Side-chain swaps in a minibinder against a bacterial YhcH/YjgK/YiaL family protein

The target was a bacterial protein of the YhcH/YjgK/YiaL family.

Target sequence: MIIIDLENAEFRISPRGPLGKALEFLRRPGLENLPDGKYGIDGERVFAMVQRYETIALPEPRFEAHRKYIDVQYVAAGAEIIGCAPLPVMAVSEVYDEEKDICFGAVPGGSWTPLLLEAGGLAVLYPEDAHAPRLAAGAPGAVIKIVVKVASRF

Starting binder sequence: GRDTPEEDLAEEVRLVRRQARAALRARGQDPDDPRLLRQQVAKVQRALYRGPPRPFPEPEDQARYQAAVDRRLAEIYRELQ

Every structure and change in binding described here was predicted by computation rather than measured.

Variant 1. P55G on the binder moved predicted binding up from the starting design. The binder's loop residue Pro55 had no steady contact, and glycine only grazed target Arg12 and Ser14. Its neighbours did more: binder Arg54 now lay against target Tyr126, and binder Phe56 against target Arg12. Replacing rigid proline with flexible glycine probably helped the loop settle. This variant became the incumbent, the best design so far and the basis for further swaps.

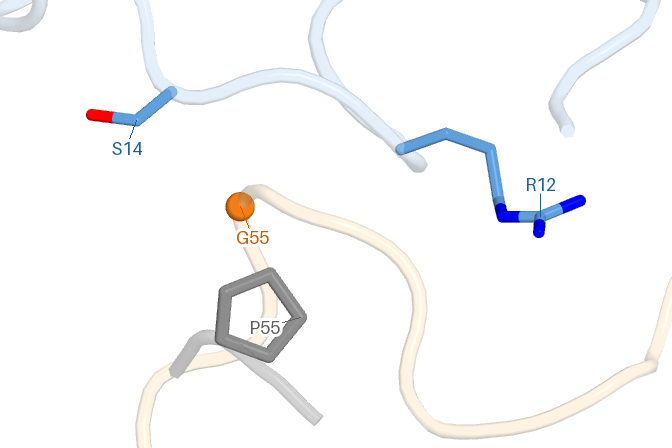
P55G near target Arg12 and Ser14, with the old binder laid onto the new pose, the old side chain gray, the new residue orange and target residues blue. Each close-up shows one of several predicted models, with close polar atoms joined by dashes; some don't hold up in repeat predictions, and the text doesn't count them.

Variant 2. D8F+Y49L appeared neutral for predicted binding. In the binder's first helix, Asp8 had rested on target Phe11, and phenylalanine reached both Phe11 and Arg12. Binder loop position 49 only brushed target Arg12 with either side chain. The pose shifted, and the binder's loop gained contacts with target Glu10, Phe11 and Arg12 while losing others, including those with Pro86 and Tyr126. These changes may have cancelled, and the incumbent stayed.

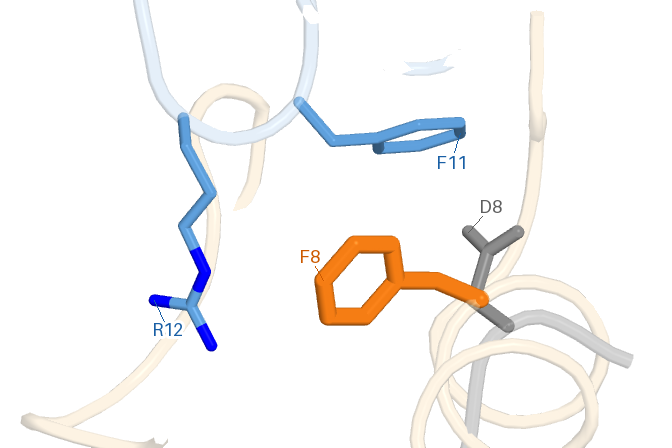
D8F on the binder, with target Phe11 and Arg12.

Variant 3. Q19A sharply lowered predicted affinity and was not kept. Gln19, in the binder's first helix, had packed against target Leu115 and Leu116 and hydrogen-bonded to the Leu116 backbone. Alanine has neither that reach nor an amide group, which suggested that an anchor had been removed. The variant could not be placed reliably on the target, so its own contacts remained unknown.

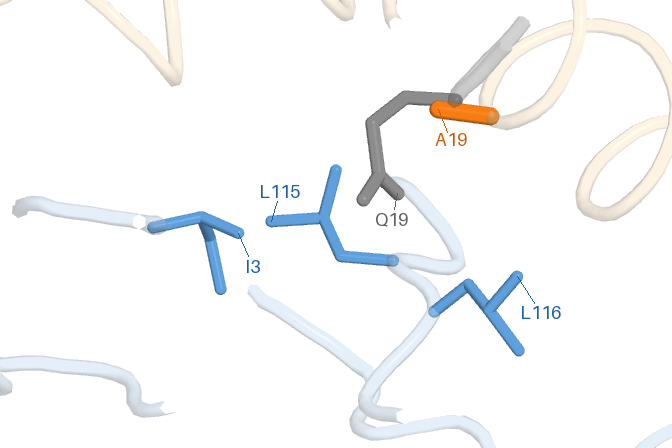
Q19A laid onto the earlier design's pose, with target Ile3, Leu115 and Leu116.

Variant 4. Introduced into the incumbent, R54A produced no net change in computed binding. The binder's loop arginine had leaned on target Tyr126, whereas alanine only skimmed target Ile2, Arg12, Ile13 and Tyr126. Packing also lapsed between binder Arg27 and target Trp112, and between binder Phe56 and target Arg12. The long side chain at position 54 seemed dispensable, and the incumbent was unchanged.

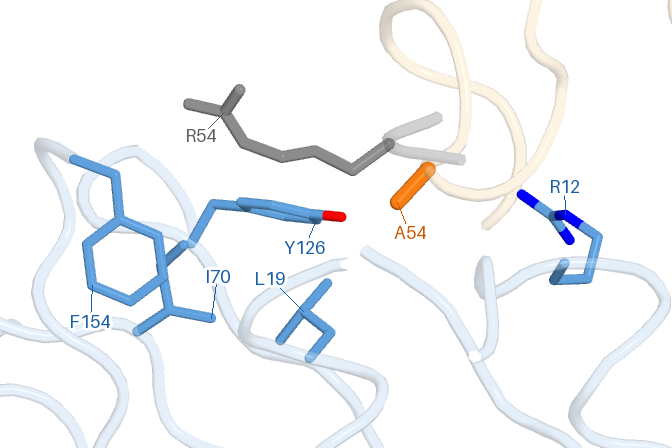
R54A on the binder, with target Arg12, Leu19, Ile70, Tyr126 and Phe154.

Variant 5. E12V+K43G+F56A brought modelled binding down relative to the incumbent. Valine in the binder's first helix gave up Glu12's salt bridge to target Arg12 and its packing on target Phe11. Alanine in the loop lost Phe56's contact with the same arginine. In the second helix, binder Gly43 gained a backbone hydrogen bond to target Thr113, which lysine had hardly touched. Lost contacts or a helix loosened by glycine could each explain the decline, and all three swaps were dropped.

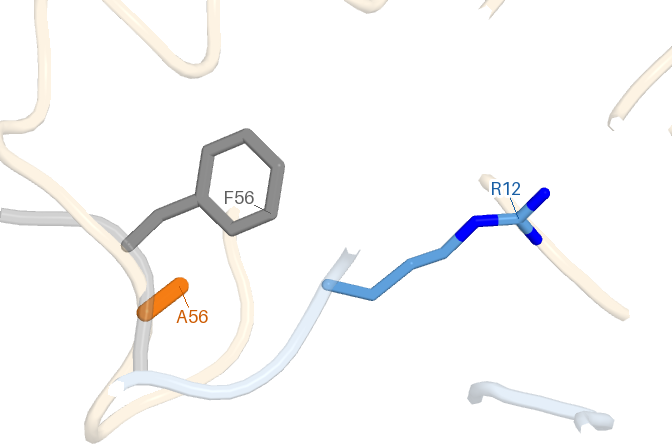
F56A beside target Arg12, with the old binder laid onto the new pose.

Variant 6. E11Y appeared to boost predicted binding and was carried forward. Glu11, in the binder's first helix, had no steady partner in the incumbent and had started out near the like charge of target Asp5. Tyrosine packed against target Ile4, Asp5 and Asn8 and hydrogen-bonded to both the backbone and side chain of Asp5. A neutral ring with a polar tip apparently suited this patch, even though binder Arg50 lost its contacts with target Pro86 and Asp129.

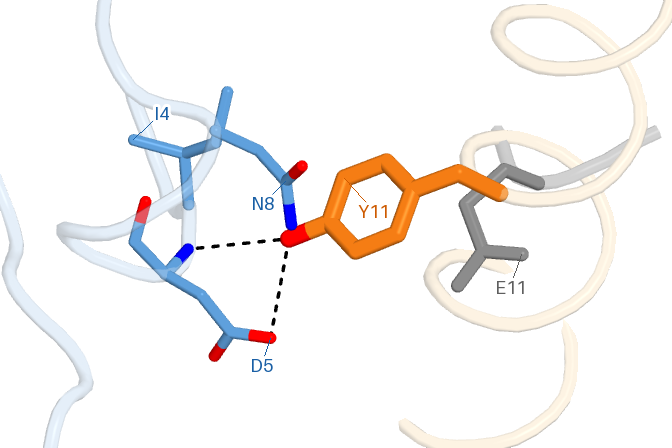
E11Y on the binder, with target Ile4, Asp5 and Asn8.

Variant 7. D3L+A47L raised computed affinity, and both swaps joined the incumbent. Near the binder's N-terminus, Leu3 reached target Phe11 where aspartate had made no lasting contact. In the second helix, binder Ala47 had scarcely met target Met1; leucine packed against target Met1, Cys84, Ala85 and Thr113, with a hydrogen bond between its backbone and that of Met1. The pose shifted, and binder Asp8 gained a salt bridge to target Arg12. Added nonpolar packing plausibly helped, though neither leucine was tested alone.

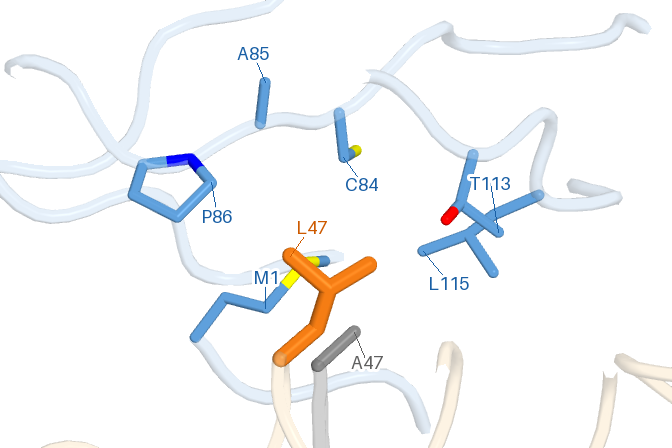
A47L on the binder, with target Met1, Cys84, Ala85, Pro86, Thr113 and Leu115.

Variant 8. Placed in the incumbent, R27W+R50N produced a large loss in predicted binding. Arg27, in the binder's first helix, had hydrogen-bonded to the backbone of target Gly109 and Trp112; tryptophan offered only packing, on Trp112 and Pro114. In the binder's loop, Asn50 lost arginine's contact with target Glu128 and salt bridge to Asp129. The pose also moved, and binder Leu3 left target Phe11. Either swap could have been responsible, and neither was kept.

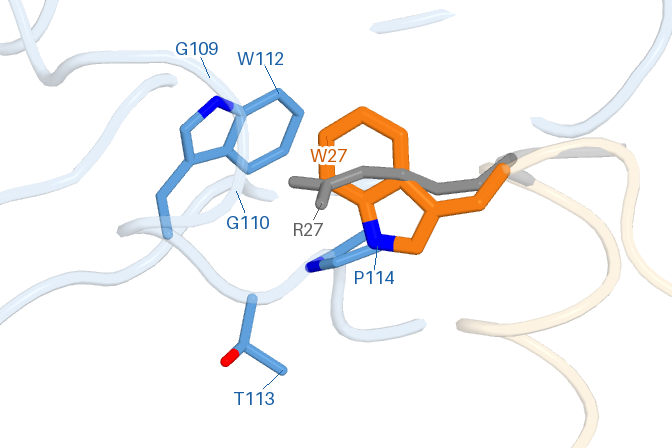
R27W on the binder, with target Gly109, Gly110, Trp112, Thr113 and Pro114.

Variant 9. D8F alone left modelled binding flat against the incumbent. Binder position 8 exchanged its salt bridge to target Arg12 for packing against target Ile4, Phe11 and Arg12, while binder Tyr11 shifted its contacts from target Phe11 to Asp5. The aromatic packing seemed worth about as much as the charge pair it replaced, and the incumbent stood.

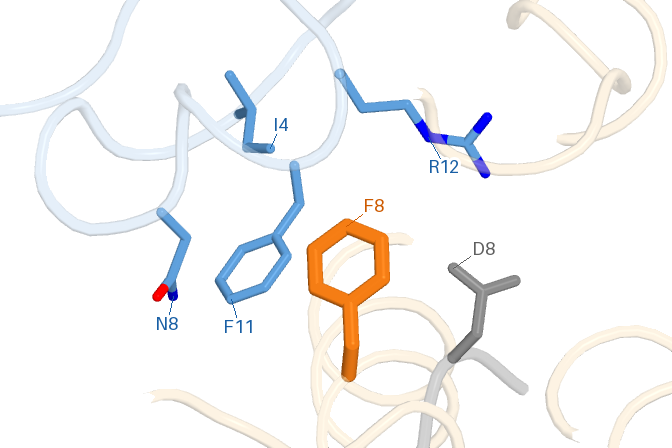
D8F on the binder, with target Ile4, Asn8, Phe11 and Arg12.

Variant 10. D8F+L9A+R54A appeared to strengthen predicted binding and became the incumbent. Binder Phe8 again gave up the salt bridge, packing on target Ile4 and Phe11. Its helix neighbour at position 9 had no steady contact before or after. In the binder's loop, Ala54 formed a backbone-to-backbone hydrogen bond with target Phe11, where arginine had been unengaged. D8F alone had been neutral, as had R54A in an earlier incumbent, so the gain may have come from L9A or from the combination.

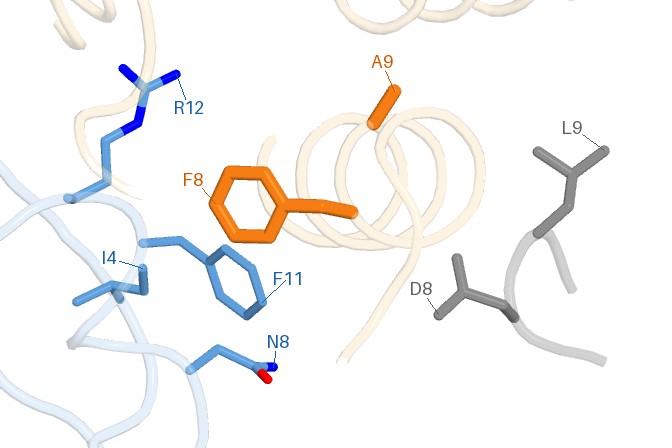
D8F+L9A near target Ile4, Asn8, Phe11 and Arg12, with the old binder laid onto the new pose.

Variant 11. F8M+R27H+G55W lowered expected affinity and was set aside. Binder Met8 still reached target Phe11 but no longer Ile4. Binder His27 retained packing on target Trp112 and Pro114 without arginine's hydrogen bonds to the target backbone. In the loop, binder Trp55 added packing on target Glu10 and Phe11 and still bonded to the Phe11 backbone. That added contact did not prevent the decline, which could not be assigned to any one swap.

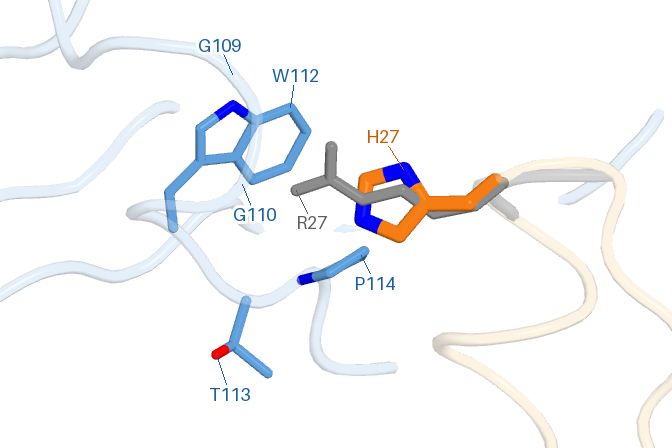
R27H on the binder, with target Gly109, Gly110, Trp112, Thr113 and Pro114.

Variant 12. Introduced into the incumbent, E12Q+Q19S produced a loss in computed binding. Neutral Gln12 on the binder merely brushed target Arg12, to which glutamate had formed a salt bridge. Binder Ser19 just reached target Pro114 and Leu115 and lost glutamine's hydrogen bond to the Leu116 backbone. Serine was probably too short, in keeping with Q19A, although the missing charge at position 12 may also have mattered. The incumbent remained.

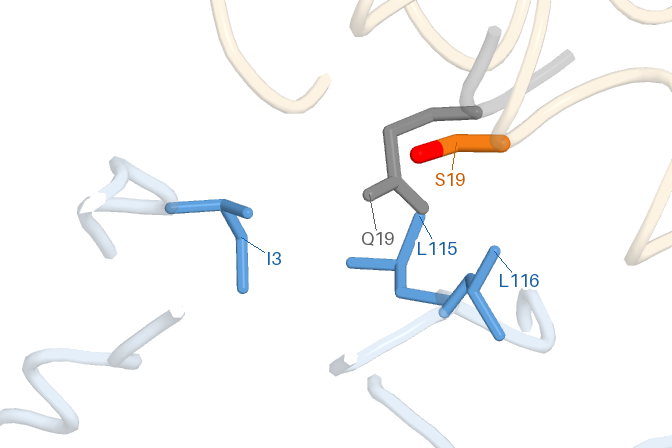
Q19S on the binder, with target Ile3, Leu115 and Leu116.

Variant 13. R2P+F8Y+Y11R on the binder sent predicted binding down. Binder Pro2, in the N-terminal loop, lost arginine's contact with target Phe11, while Tyr8 preserved the packing on target Ile4 and Phe11. Binder Arg11 retained only target Asn8, giving up tyrosine's contacts with Ile4 and Asp5, and binder Arg18 lost its salt bridge to Asp5. The contacts pointed to positions 2 and 11 as likelier causes than position 8. None of the swaps was retained.

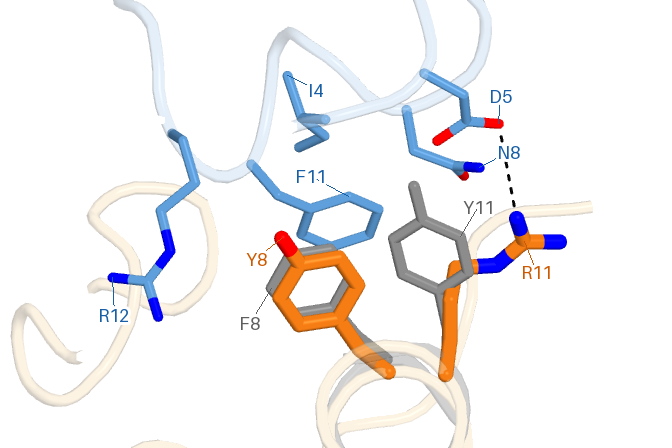
F8Y+Y11R on the binder, with target Ile4, Asp5, Asn8, Phe11 and Arg12.

Variant 14. A26V+G51Q appeared to make no difference to modelled binding. Valine in the binder's first helix sat on target Ile81 and Pro114, as alanine had. Binder loop position 51 hydrogen-bonded to target Arg12 through its own backbone, which glutamine could supply as well as glycine. Both sites seemed to tolerate extra bulk without profiting from it, and the incumbent held.

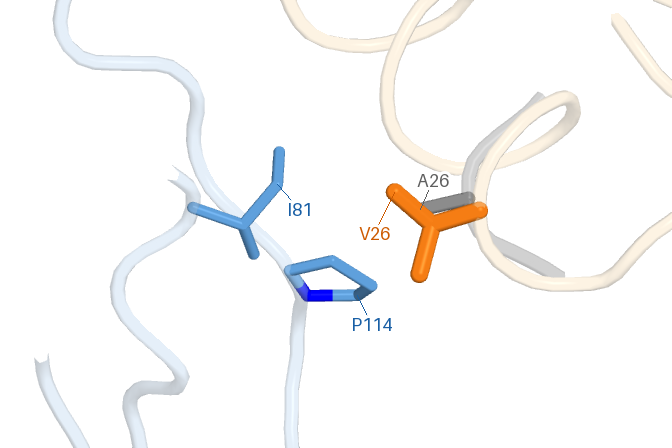
A26V on the binder, with target Ile81 and Pro114.

Variant 15. R27K kept predicted affinity essentially unchanged. Binder Lys27 still lay against target Pro114 but lost arginine's packing on Trp112 and its hydrogen bonds to the Gly109 and Trp112 backbone. Those bonds therefore seemed dispensable. A flexible, positively charged side chain may have been what mattered, which would also fit the declines in the variants carrying tryptophan or histidine. The incumbent kept its arginine.

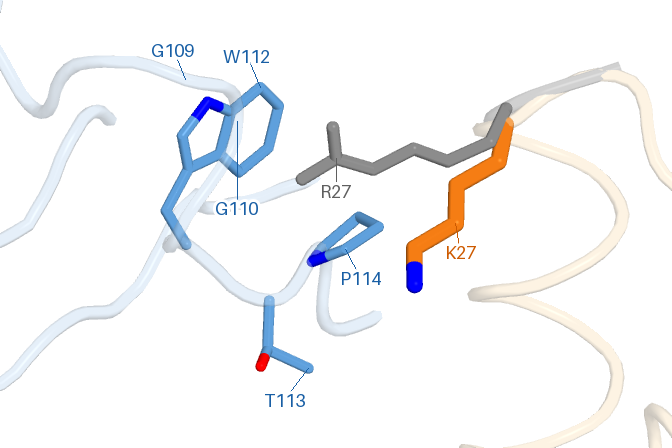
R27K on the binder, with target Gly109, Gly110, Trp112, Thr113 and Pro114.

Variant 16. Added to the incumbent, Y11R+P52Q produced a loss in expected binding and was not carried forward. Binder Arg11 only grazed target Asn8, forfeiting tyrosine's packing and its hydrogen bonds to Asp5. In the loop, binder Gln52 gained a backbone hydrogen bond to target Arg12, which proline had lightly touched, while binder Gly51 lost its own. As in variant 13, arginine formed no salt bridge with target Asp5, suggesting that fit mattered more here than opposite charge.

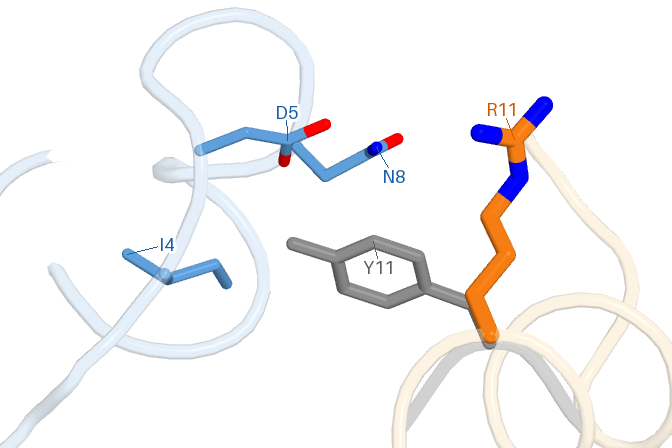
Y11R on the binder, with target Ile4, Asp5 and Asn8.

Variant 17. With V41I+G51E+A68E, computed binding stayed level. Binder positions 41 and 68, in the second and third helices, had no steady target contact before or after. Binder Glu51 kept glycine's backbone hydrogen bond to target Arg12 but added no salt bridge. As with glutamine, the side chain at this loop position seemed to count for little, and the incumbent was retained.

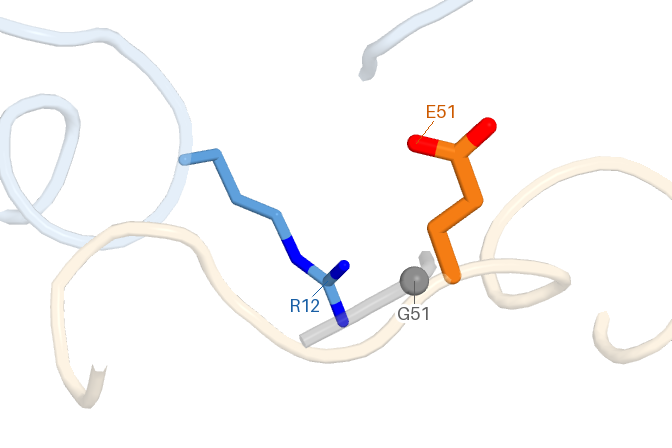
G51E on the binder, with target Arg12.

Variant 18. R50Q+Y65W appeared neutral for predicted binding. Binder Arg50 had packed on target Arg12 and bonded to it through the loop backbone, but had also brought like charges together; glutamine bonded instead to the backbone of target Met1. In the third helix, binder Trp65 lost tyrosine's hydrogen bond to target Arg12 and made only glancing contact. Reduced repulsion and the new bond may have offset the losses. Neither swap was adopted.

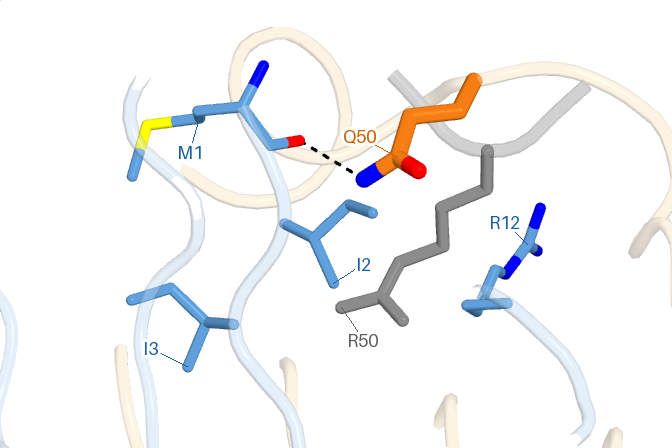
R50Q on the binder, with target Met1, Ile2, Ile3 and Arg12.

The best design overall was variant 10, which carried D3L+D8F+L9A+E11Y+A47L+R54A+P55G relative to the start. It ranked far above the starting design in predicted binding, and its interface was modelled with confidence.

Final binder sequence: GRLTPEEFAAYEVRLVRRQARAALRARGQDPDDPRLLRQQVAKVQRLLYRGPPAGFPEPEDQARYQAAVDRRLAEIYRELQ

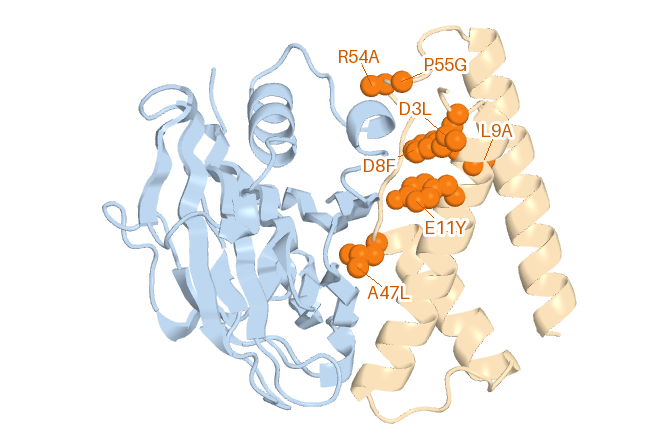
The whole final complex, with the target pale blue, the binder pale orange and the side chains that differ from the start as orange spheres.

The predictions favored a binder whose first helix carried much of the interface. The clearest evidence, from single swaps, was for glutamine at binder position 19, long enough to hydrogen-bond to the backbone of target Leu116, and tyrosine at 11, which combined packing with hydrogen bonds around target Asp5. Position 27 accepted arginine or lysine beside target Pro114. Glutamate at binder position 12, paired with target Arg12, also seemed useful, although it was only replaced alongside other residues.

Elsewhere, the predictions favored leucines at binder positions 3 and 47, tested as a pair, against target Phe11 and the patch around Met1 and Thr113. Binder Phe8 also covered target Phe11 but gave no gain by itself. In the loop after the second helix, the best design placed small residues, Ala54 and Gly55, whose backbones bonded to target Phe11. Binder positions 26, 41, 51 and 68 tolerated the swaps tried.

The predictions argued against shortening binder Gln19, leaving glutamate at 11 or keeping proline at 55. Less firmly, because these swaps came in groups, they also disfavored arginine at binder position 11, tryptophan or histidine at 27, and removal of the negative charge at 12.